Client: The target is a Gcp-like domain-containing protein from the Parcubacteria group.

Target sequence: MILCIDTTQKEKLEVRIYDSRREQSDMISVPFFCNESELLLKTIDDILKKNTLQKPQGIIVVKGATGRFSRIRLGVTITNALGFAWDVPVFGILQNEEIESAVHTISESAGFEAPVIPVYDKEPNVI

Starting binder: DEDEVEISFFDPDGDGELVASLDVDNPPTGEPLELTISYDEDDNRLVFRARSKDSERLRELKDILLETFGLAQ

The predicted pose of the binder on its target:
Amino acid sequence: MILCIDTTQKEKLEVRIYDSRREQSDMISVPFFCNESELLLKTIDDILKKNTLQKPQGIIVVKGATGRFSRIRLGVTITNALGFAWDVPVFGILQNEEIESAVHTISESAGFEAPVIPVYDKEPNVI
Amino acid sequence: DEDEVEISFFDPDGDGELVASLDVDNPPTGEPLELTISYDEDDNRLVFRARSKDSERLRELKDILLETFGLAQ
């Protein structure tokens, strides 16, 4: 089972499960009505429990390039932390990329190799 | 021999709302990393608390988070 995280949409946060046939088997879509970090954490916990999963076999995250900087950073950072701690592969996609290709690609990796780096329309100047 | 990287505290009342917490299972390698990710409403912070017997894994996690946040030291 592959977990997919998308924090980049204007109105809502989505978390999805893809199965071994590269088909979406579950999704939770939640409007942004409260703190985005809390909402993402709860949504991930909810979908894993709903599917009786201790951990996914990999995590895909939308890494940009359009959307709010803070929301892209949130999704990517949580993905990297979970991927590293669970020792599962992580993979970043852009909004215009096909998630099924990413599910196929990530299924070829055995563990965490490198973090996803966010992509922004404009490079952040952060100190 | 244990080393912890930790800047979180538990908020049991959650300001009347559900306090989200996500626990991560240890990896199968026999060098477990315990990770808790939570949100601190008072400081508006996303908090990562990690514990491991392997201090290098704690350093690696810290480096990954700093890199992905795009923050300068």

Consultant: All structures and outcomes here are computed rather than measured, with each effect drawn from a comparison of predicted interfaces.

Client: The binder's Phe10 has no steady contact with the target. Is predicted binding gained or reduced with Phe10Pro?

Consultant: Reduced. Pro10 only grazes target Arg73, and the binder shifts, losing contacts with target Ile44, Leu82 and Ala85. Proline may constrain its strand awkwardly here. The starting design remains the template.

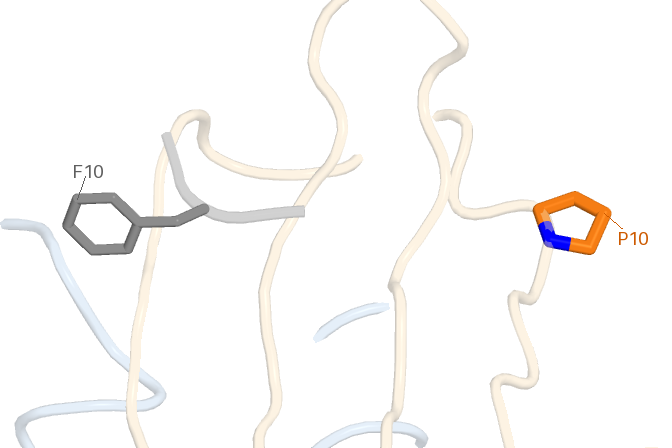
Phe10Pro, old binder overlaid on the new pose, with the old side chain gray, the new orange and no target residue (blue in other close-ups) near enough to draw. In every panel, a dashed line is a polar contact in that particular model; the text follows the consensus of the predictions, so the two can differ.

Client: Glu60 rests on target Phe84, while Leu71 has no steady partner. How does Glu60Gln with Leu71Val look in the model?

Consultant: Unremarkable, with binding about unchanged. Gln60 keeps that contact, suggesting the charge is dispensable, and Val71 stays uninvolved. Neither is kept.

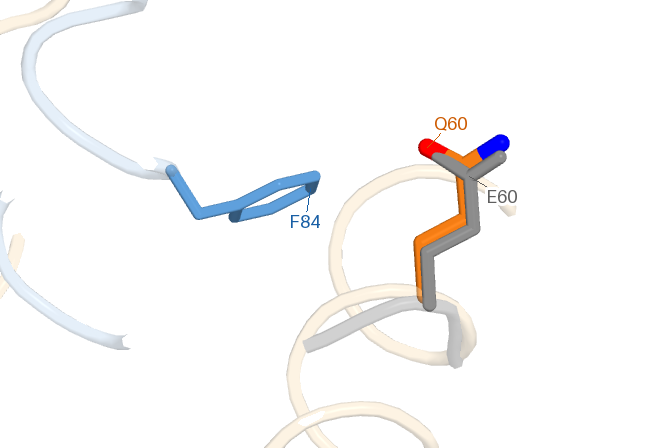
Glu60Gln beside target Phe84.

Client: Loop residue Asp25 brushes target Gln54, Ala85 and Trp86; Ala72 has no steady contact. Would Asp25Pro with Ala72Pro be expected to bind less well than the template?

Consultant: No, about as well. Pro25 settles against Trp86 to little apparent effect, and Pro72 finds no partner. The template stands.

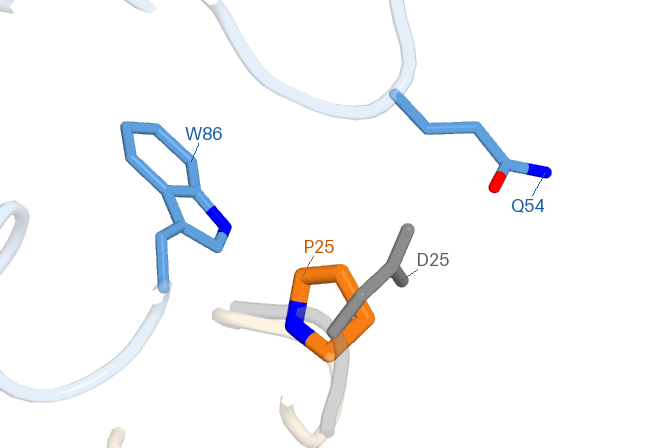
Asp25Pro with target Gln54 and Trp86.

Client: Ile37, in the third strand, lies against target Leu41 and Leu82. Is predicted binding gained or reduced with Ile37Thr plus Phe10Pro?

Consultant: Gained, making this the template. In a shifted pose, Thr37 meets target Glu38 and Leu41, while binder Phe9 reaches target Arg73 and binder Asp11 hydrogen-bonds to target Ser70. Since Pro10 alone hurt, the smaller, more polar threonine seems to allow a better fit, though it isn't tried by itself.

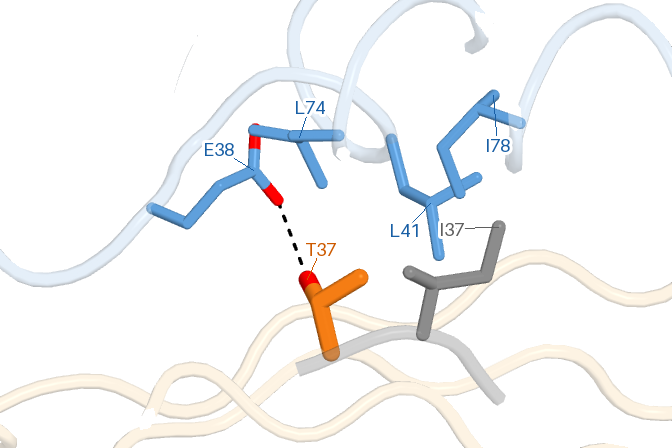
Ile37Thr with target Glu38, Leu41, Leu74 and Ile78, old binder overlaid on the new pose.

Client: Phe69, on the binder's helix, touches target Arg73 and Pro118. How does Phe69Leu look?

Consultant: Promising: predicted binding improves, and we keep it. Leu69 retains only Arg73, but binder Pro10, Leu22 and Leu65 gain target Ile127, Trp86 and Ala81, respectively. Shedding the bulky ring probably lets the surfaces close together.

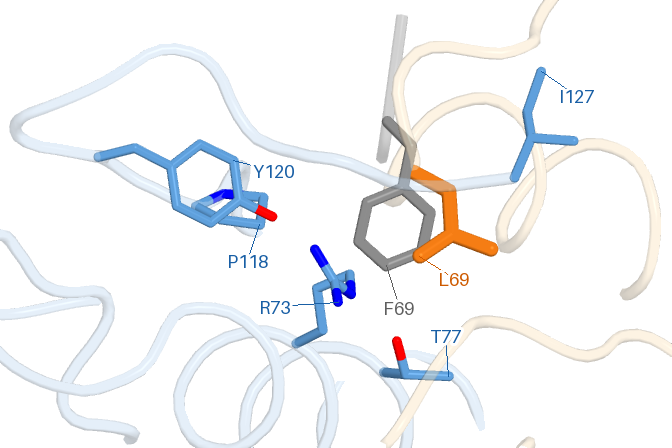
Phe69Leu with target Arg73, Thr77, Pro118, Tyr120 and Ile127.

Client: On the target, Leu22 contacts Leu41, Asp45 and Trp86; Leu33 contacts Ala85; Leu46 contacts Ser37 and Leu74; and Ile64 contacts Phe84, Phe112 and Pro115. Would a candidate with Leu22Ala, Leu33Val, Leu46Met and Ile64Val bind less well?

Consultant: Yes, far less well, the model predicts. Met46 keeps its partners, but Ala22 holds only Leu41, Val64 only Phe112, and Val33 hardly reaches Ala85. Thinner hydrophobic packing is the likely cause, though no single mutation can be blamed.

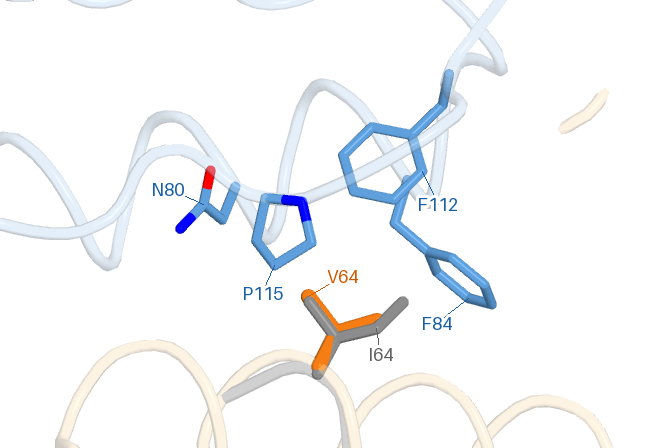
Ile64Val with target Asn80, Phe84, Phe112 and Pro115.

Client: Gly14, in a loop, skims target Ser37. Is predicted binding gained or reduced with Gly14Asp?

Consultant: Sharply reduced. Asp14 only grazes target Ser70, and the binder shifts, pulling its Leu22 off target Asp45 and Trp86. The loop may depend on glycine's flexibility.

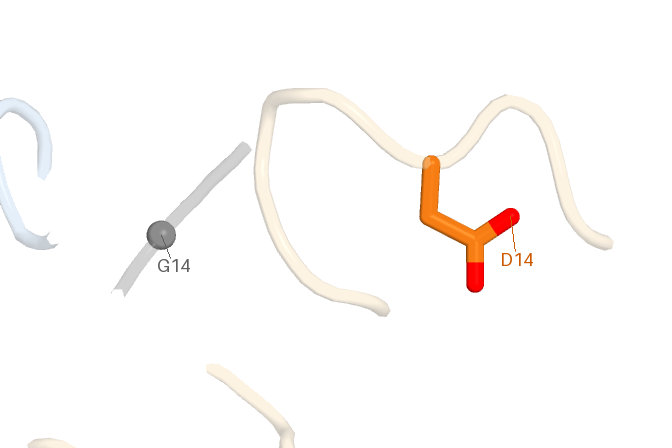
Gly14Asp, old binder overlaid on the new pose, with no target residue near enough to draw.

Client: Asp15 touches target Cys34, Pro28 target Trp86 and Asp87, and Glu67 target Pro115, while Leu22 sits as before. How do Asp15Glu, Leu22Ile, Pro28Lys and Glu67Gly look together?

Consultant: Unremarkable; predicted binding barely moves, so none is kept. Ile22 preserves all three of leucine's partners. The other three make only glancing contacts, perhaps offset by binder Pro27 and Phe48 reaching target Trp86 and Leu74.

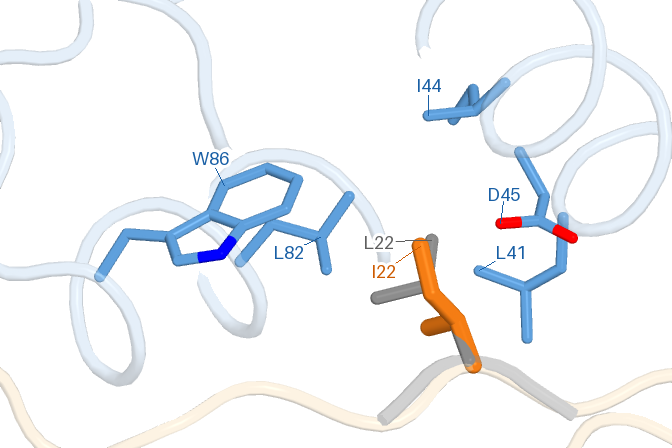
Leu22Ile with target Leu41, Ile44, Asp45, Leu82 and Trp86.

Client: Pro10 has a backbone hydrogen bond to target Arg73 and lies against target Val126 and Ile127. Leu33 and Arg57 meet target Ala85, Arg57 also touches target Phe84, and Ser38 brushes target Glu38. Would Pro10Glu, Leu33Lys, Ser38Asp and Arg57Tyr together bind less well?

Consultant: Yes, far less well by prediction, with no reliable pose to inspect. Charges replacing two nonpolar contacts could be responsible, but that is conjecture.

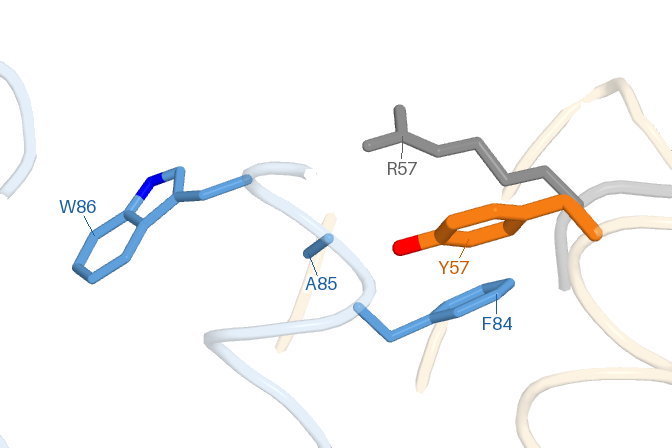
Arg57Tyr with target Phe84, Ala85 and Trp86.

Client: At that same proline, is predicted binding gained or reduced with Pro10Gln alone?

Consultant: Greatly reduced. Gln10 loses the hydrogen bond and only skims target Arg73 and Ile127 and their neighbors. In this pose, the rigid ring apparently holds the backbone where it can bond.

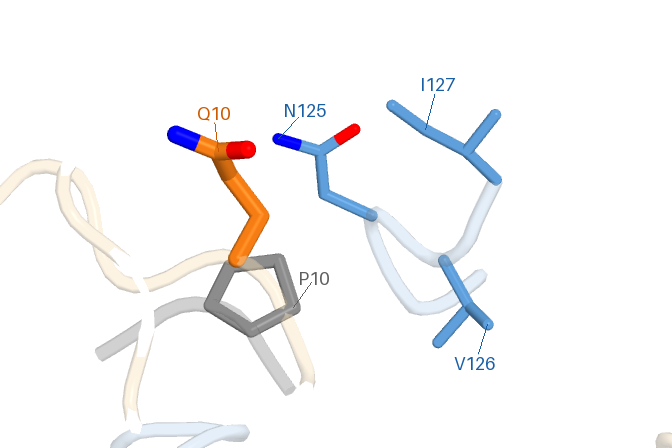
Pro10Gln with target Asn125, Val126 and Ile127.

Client: Val24 touches target Ala85 and Trp86, Leu35 target Ala81 and Leu82, and Glu60 target Phe84; Asp25 has no steady partner. How do Val24Ala, Asp25Arg, Leu35Ile and Glu60Arg look?

Consultant: Promising: modelled binding improves, and all four enter the template. Ala24 keeps Trp86, Ile35 and Arg60 keep their predecessors' partners, and Arg25 brushes target Lys55 and Trp86. Binder Asn26 gains a hydrogen bond to Lys55. The strands may seat better, but the credit can't be divided.

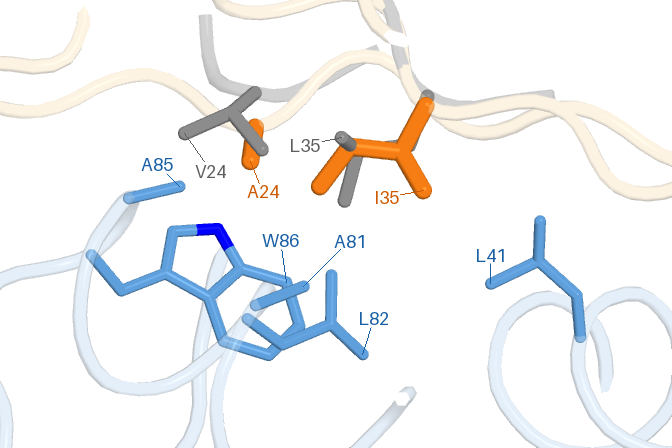
Leu35Ile and Val24Ala with target Leu41, Ala81, Leu82, Ala85 and Trp86.

Client: Besides that bond, Asn26 rests on target Trp86, as does Leu22. Would Leu22Ala with Asn26Asp bind less well?

Consultant: Yes, the prediction is much weaker. The pose shifts, Ala22 touches only target Glu38, and Asp26 loses steady contact. Both candidates with Ala22 fare badly, hinting that bulk matters there, though neither isolates it.

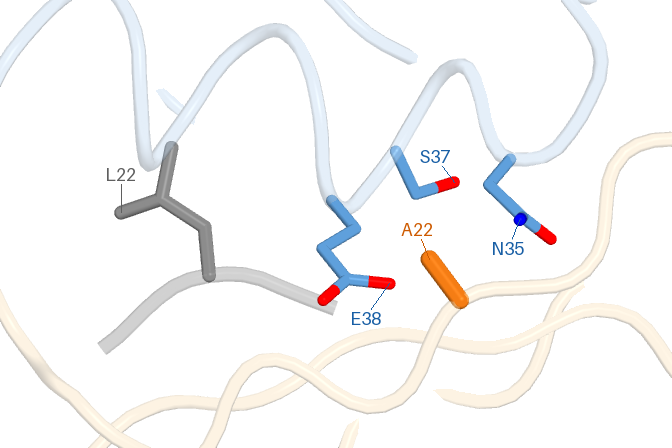
Leu22Ala with target Asn35, Ser37 and Glu38, old binder overlaid on the new pose.

Client: Arg57 hydrogen-bonds to the backbone of target Ala85, and Asn26 to target Lys55. Is predicted binding gained or reduced with Asn26Gln and Arg57Gln?

Consultant: Heavily reduced. Both bonds go. Gln26 bonds instead to target Phe84's backbone, Gln57 leans on that residue, and binder Pro10 leaves the target's tail. The original side-chain lengths may be needed to hold the binder in register.

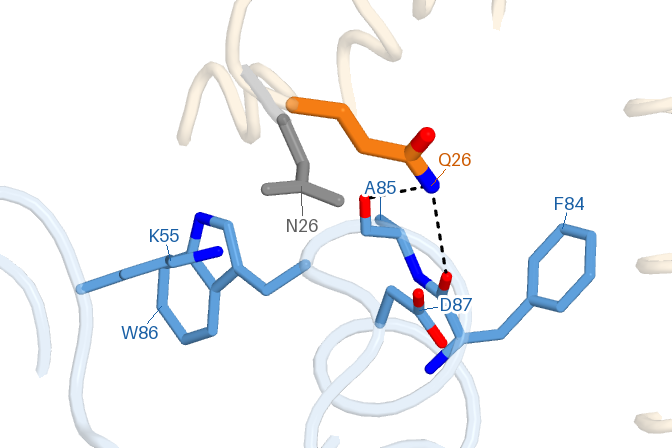
Asn26Gln with target Lys55, Phe84, Ala85, Trp86 and Asp87.

Client: Asp15 now lightly touches target Cys34, Asn35 and Glu38. How does Asp15Ile look?

Consultant: Poor; predicted binding deteriorates badly. Ile15 turns to target Phe32 and Arg71, and binder Arg45 loses its hydrogen bond to target Ile127. A hydrophobic side chain seems to draw the loop away from its polar neighbors.

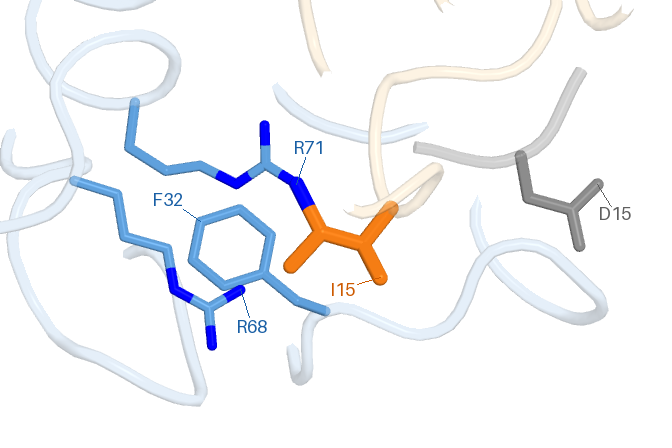
Asp15Ile with target Phe32, Arg68 and Arg71.

Client: At the same position, would Asp15Lys be expected to bind less well than the template?

Consultant: No, it would bind better, and it is carried forward. Lys15 forms a salt bridge with target Glu36 and backbone hydrogen bonds with target Asn35 and Ser37, while binder Asp11 bonds to Asn35. Positive charge plausibly suits this acidic stretch better than aspartate, glutamate or isoleucine.

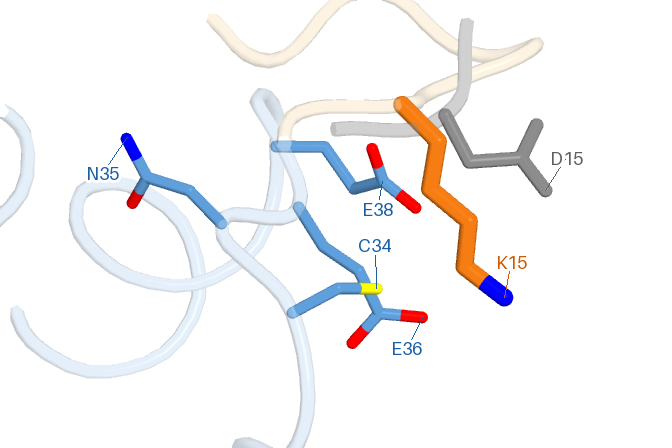
Asp15Lys with target Cys34, Asn35, Glu36 and Glu38.

Client: Gly14 now skims target Asn35. Is predicted binding gained or reduced with Gly14Asp on this template?

Consultant: Greatly reduced again. Asp14 hydrogen-bonds to target Ser37 but sits near the like-charged target Glu38, and binder Asp11 and Lys15 lose contacts. Repulsion may add to the cost of losing glycine.

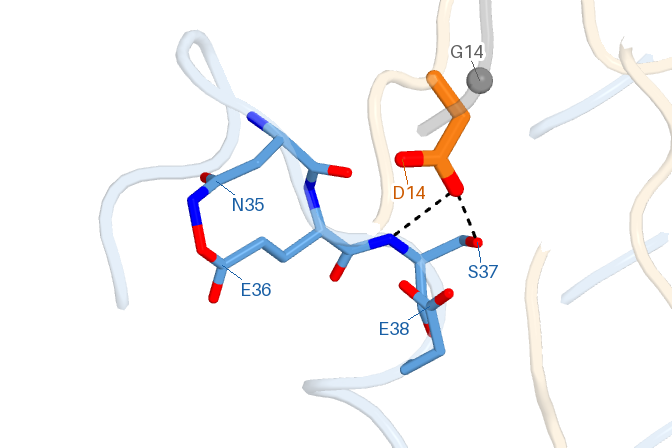
Gly14Asp with target Asn35, Glu36, Ser37 and Glu38.

Client: Leu18 rests on target Glu38. How does Gly14Asp look when paired with Leu18Lys?

Consultant: Unremarkable, with predicted binding level with the template, which stays. Yet Lys18 makes up the loss from Asp14 alone. It adds a backbone hydrogen bond to Glu38, and its charge may ease the repulsion, although Asp14 now lies near target Glu36.

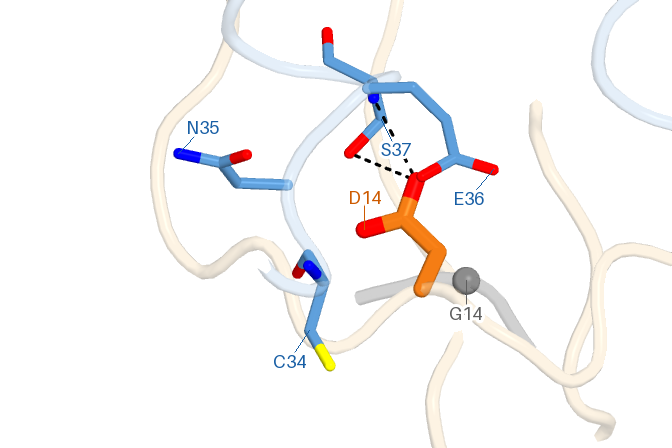
Gly14Asp with target Cys34, Asn35, Glu36 and Ser37.

Client: Ser21, in the second strand, grazes target Leu41. Would Ser21Thr bind less well?

Consultant: Yes, far less well in the model. Thr21 grazes Leu41 just the same, while binder Asp11 and Lys15 lose their bonds to target Asn35. The local contacts don't explain this.

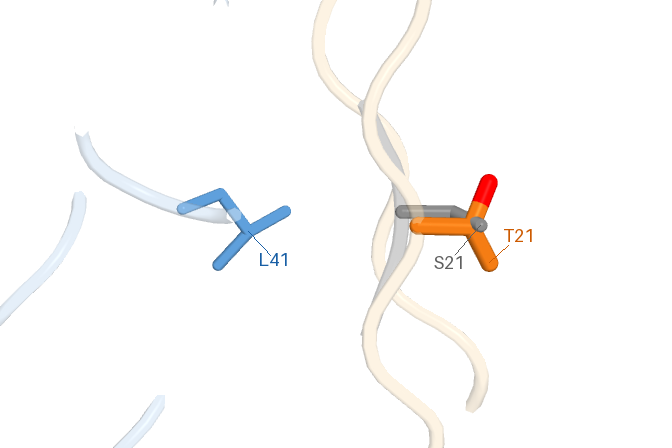
Ser21Thr beside target Leu41.

Client: Which design is best overall?

Consultant: The template carrying Phe10Pro, Asp15Lys, Val24Ala, Asp25Arg, Leu35Ile, Ile37Thr, Glu60Arg and Phe69Leu. It has a confidently modelled interface and is predicted to bind far better than the start.

Final sequence: DEDEVEISFPDPDGKGELVASLDARNPPTGEPLEITTSYDEDDNRLVFRARSKDSERLRRLKDILLETLGLAQ

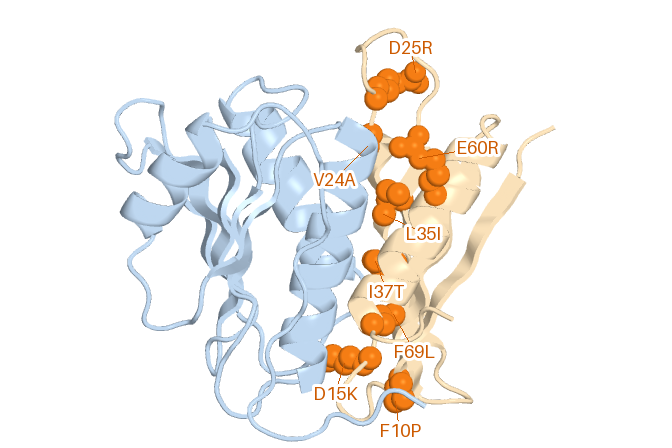
The final complex, target pale blue and binder pale orange, with side chains that differ from the start as orange spheres.

Client: What does this target want from a binder?

Consultant: The predictions favor hydrophobic packing along its helices, from Leu41 and Leu74 to Ala81, Phe84 and Trp86, supplied by binder positions 22, 33, 35, 46, 48, 61, 64 and 65. Size matters: they prefer leucine to phenylalanine at binder position 69, and threonine at 37 alongside proline at 10, which meets target Arg73 and the tail.

At the edges, they favor binder Lys15 facing target Glu36, and keeping binder Asn26 and Arg57 for hydrogen bonds to target Lys55 and Ala85. They disfavor trimming several hydrophobic side chains together, replacing Pro10 once it is seated, isoleucine at 15, threonine at 21, and an uncompensated aspartate in place of the binder's Gly14.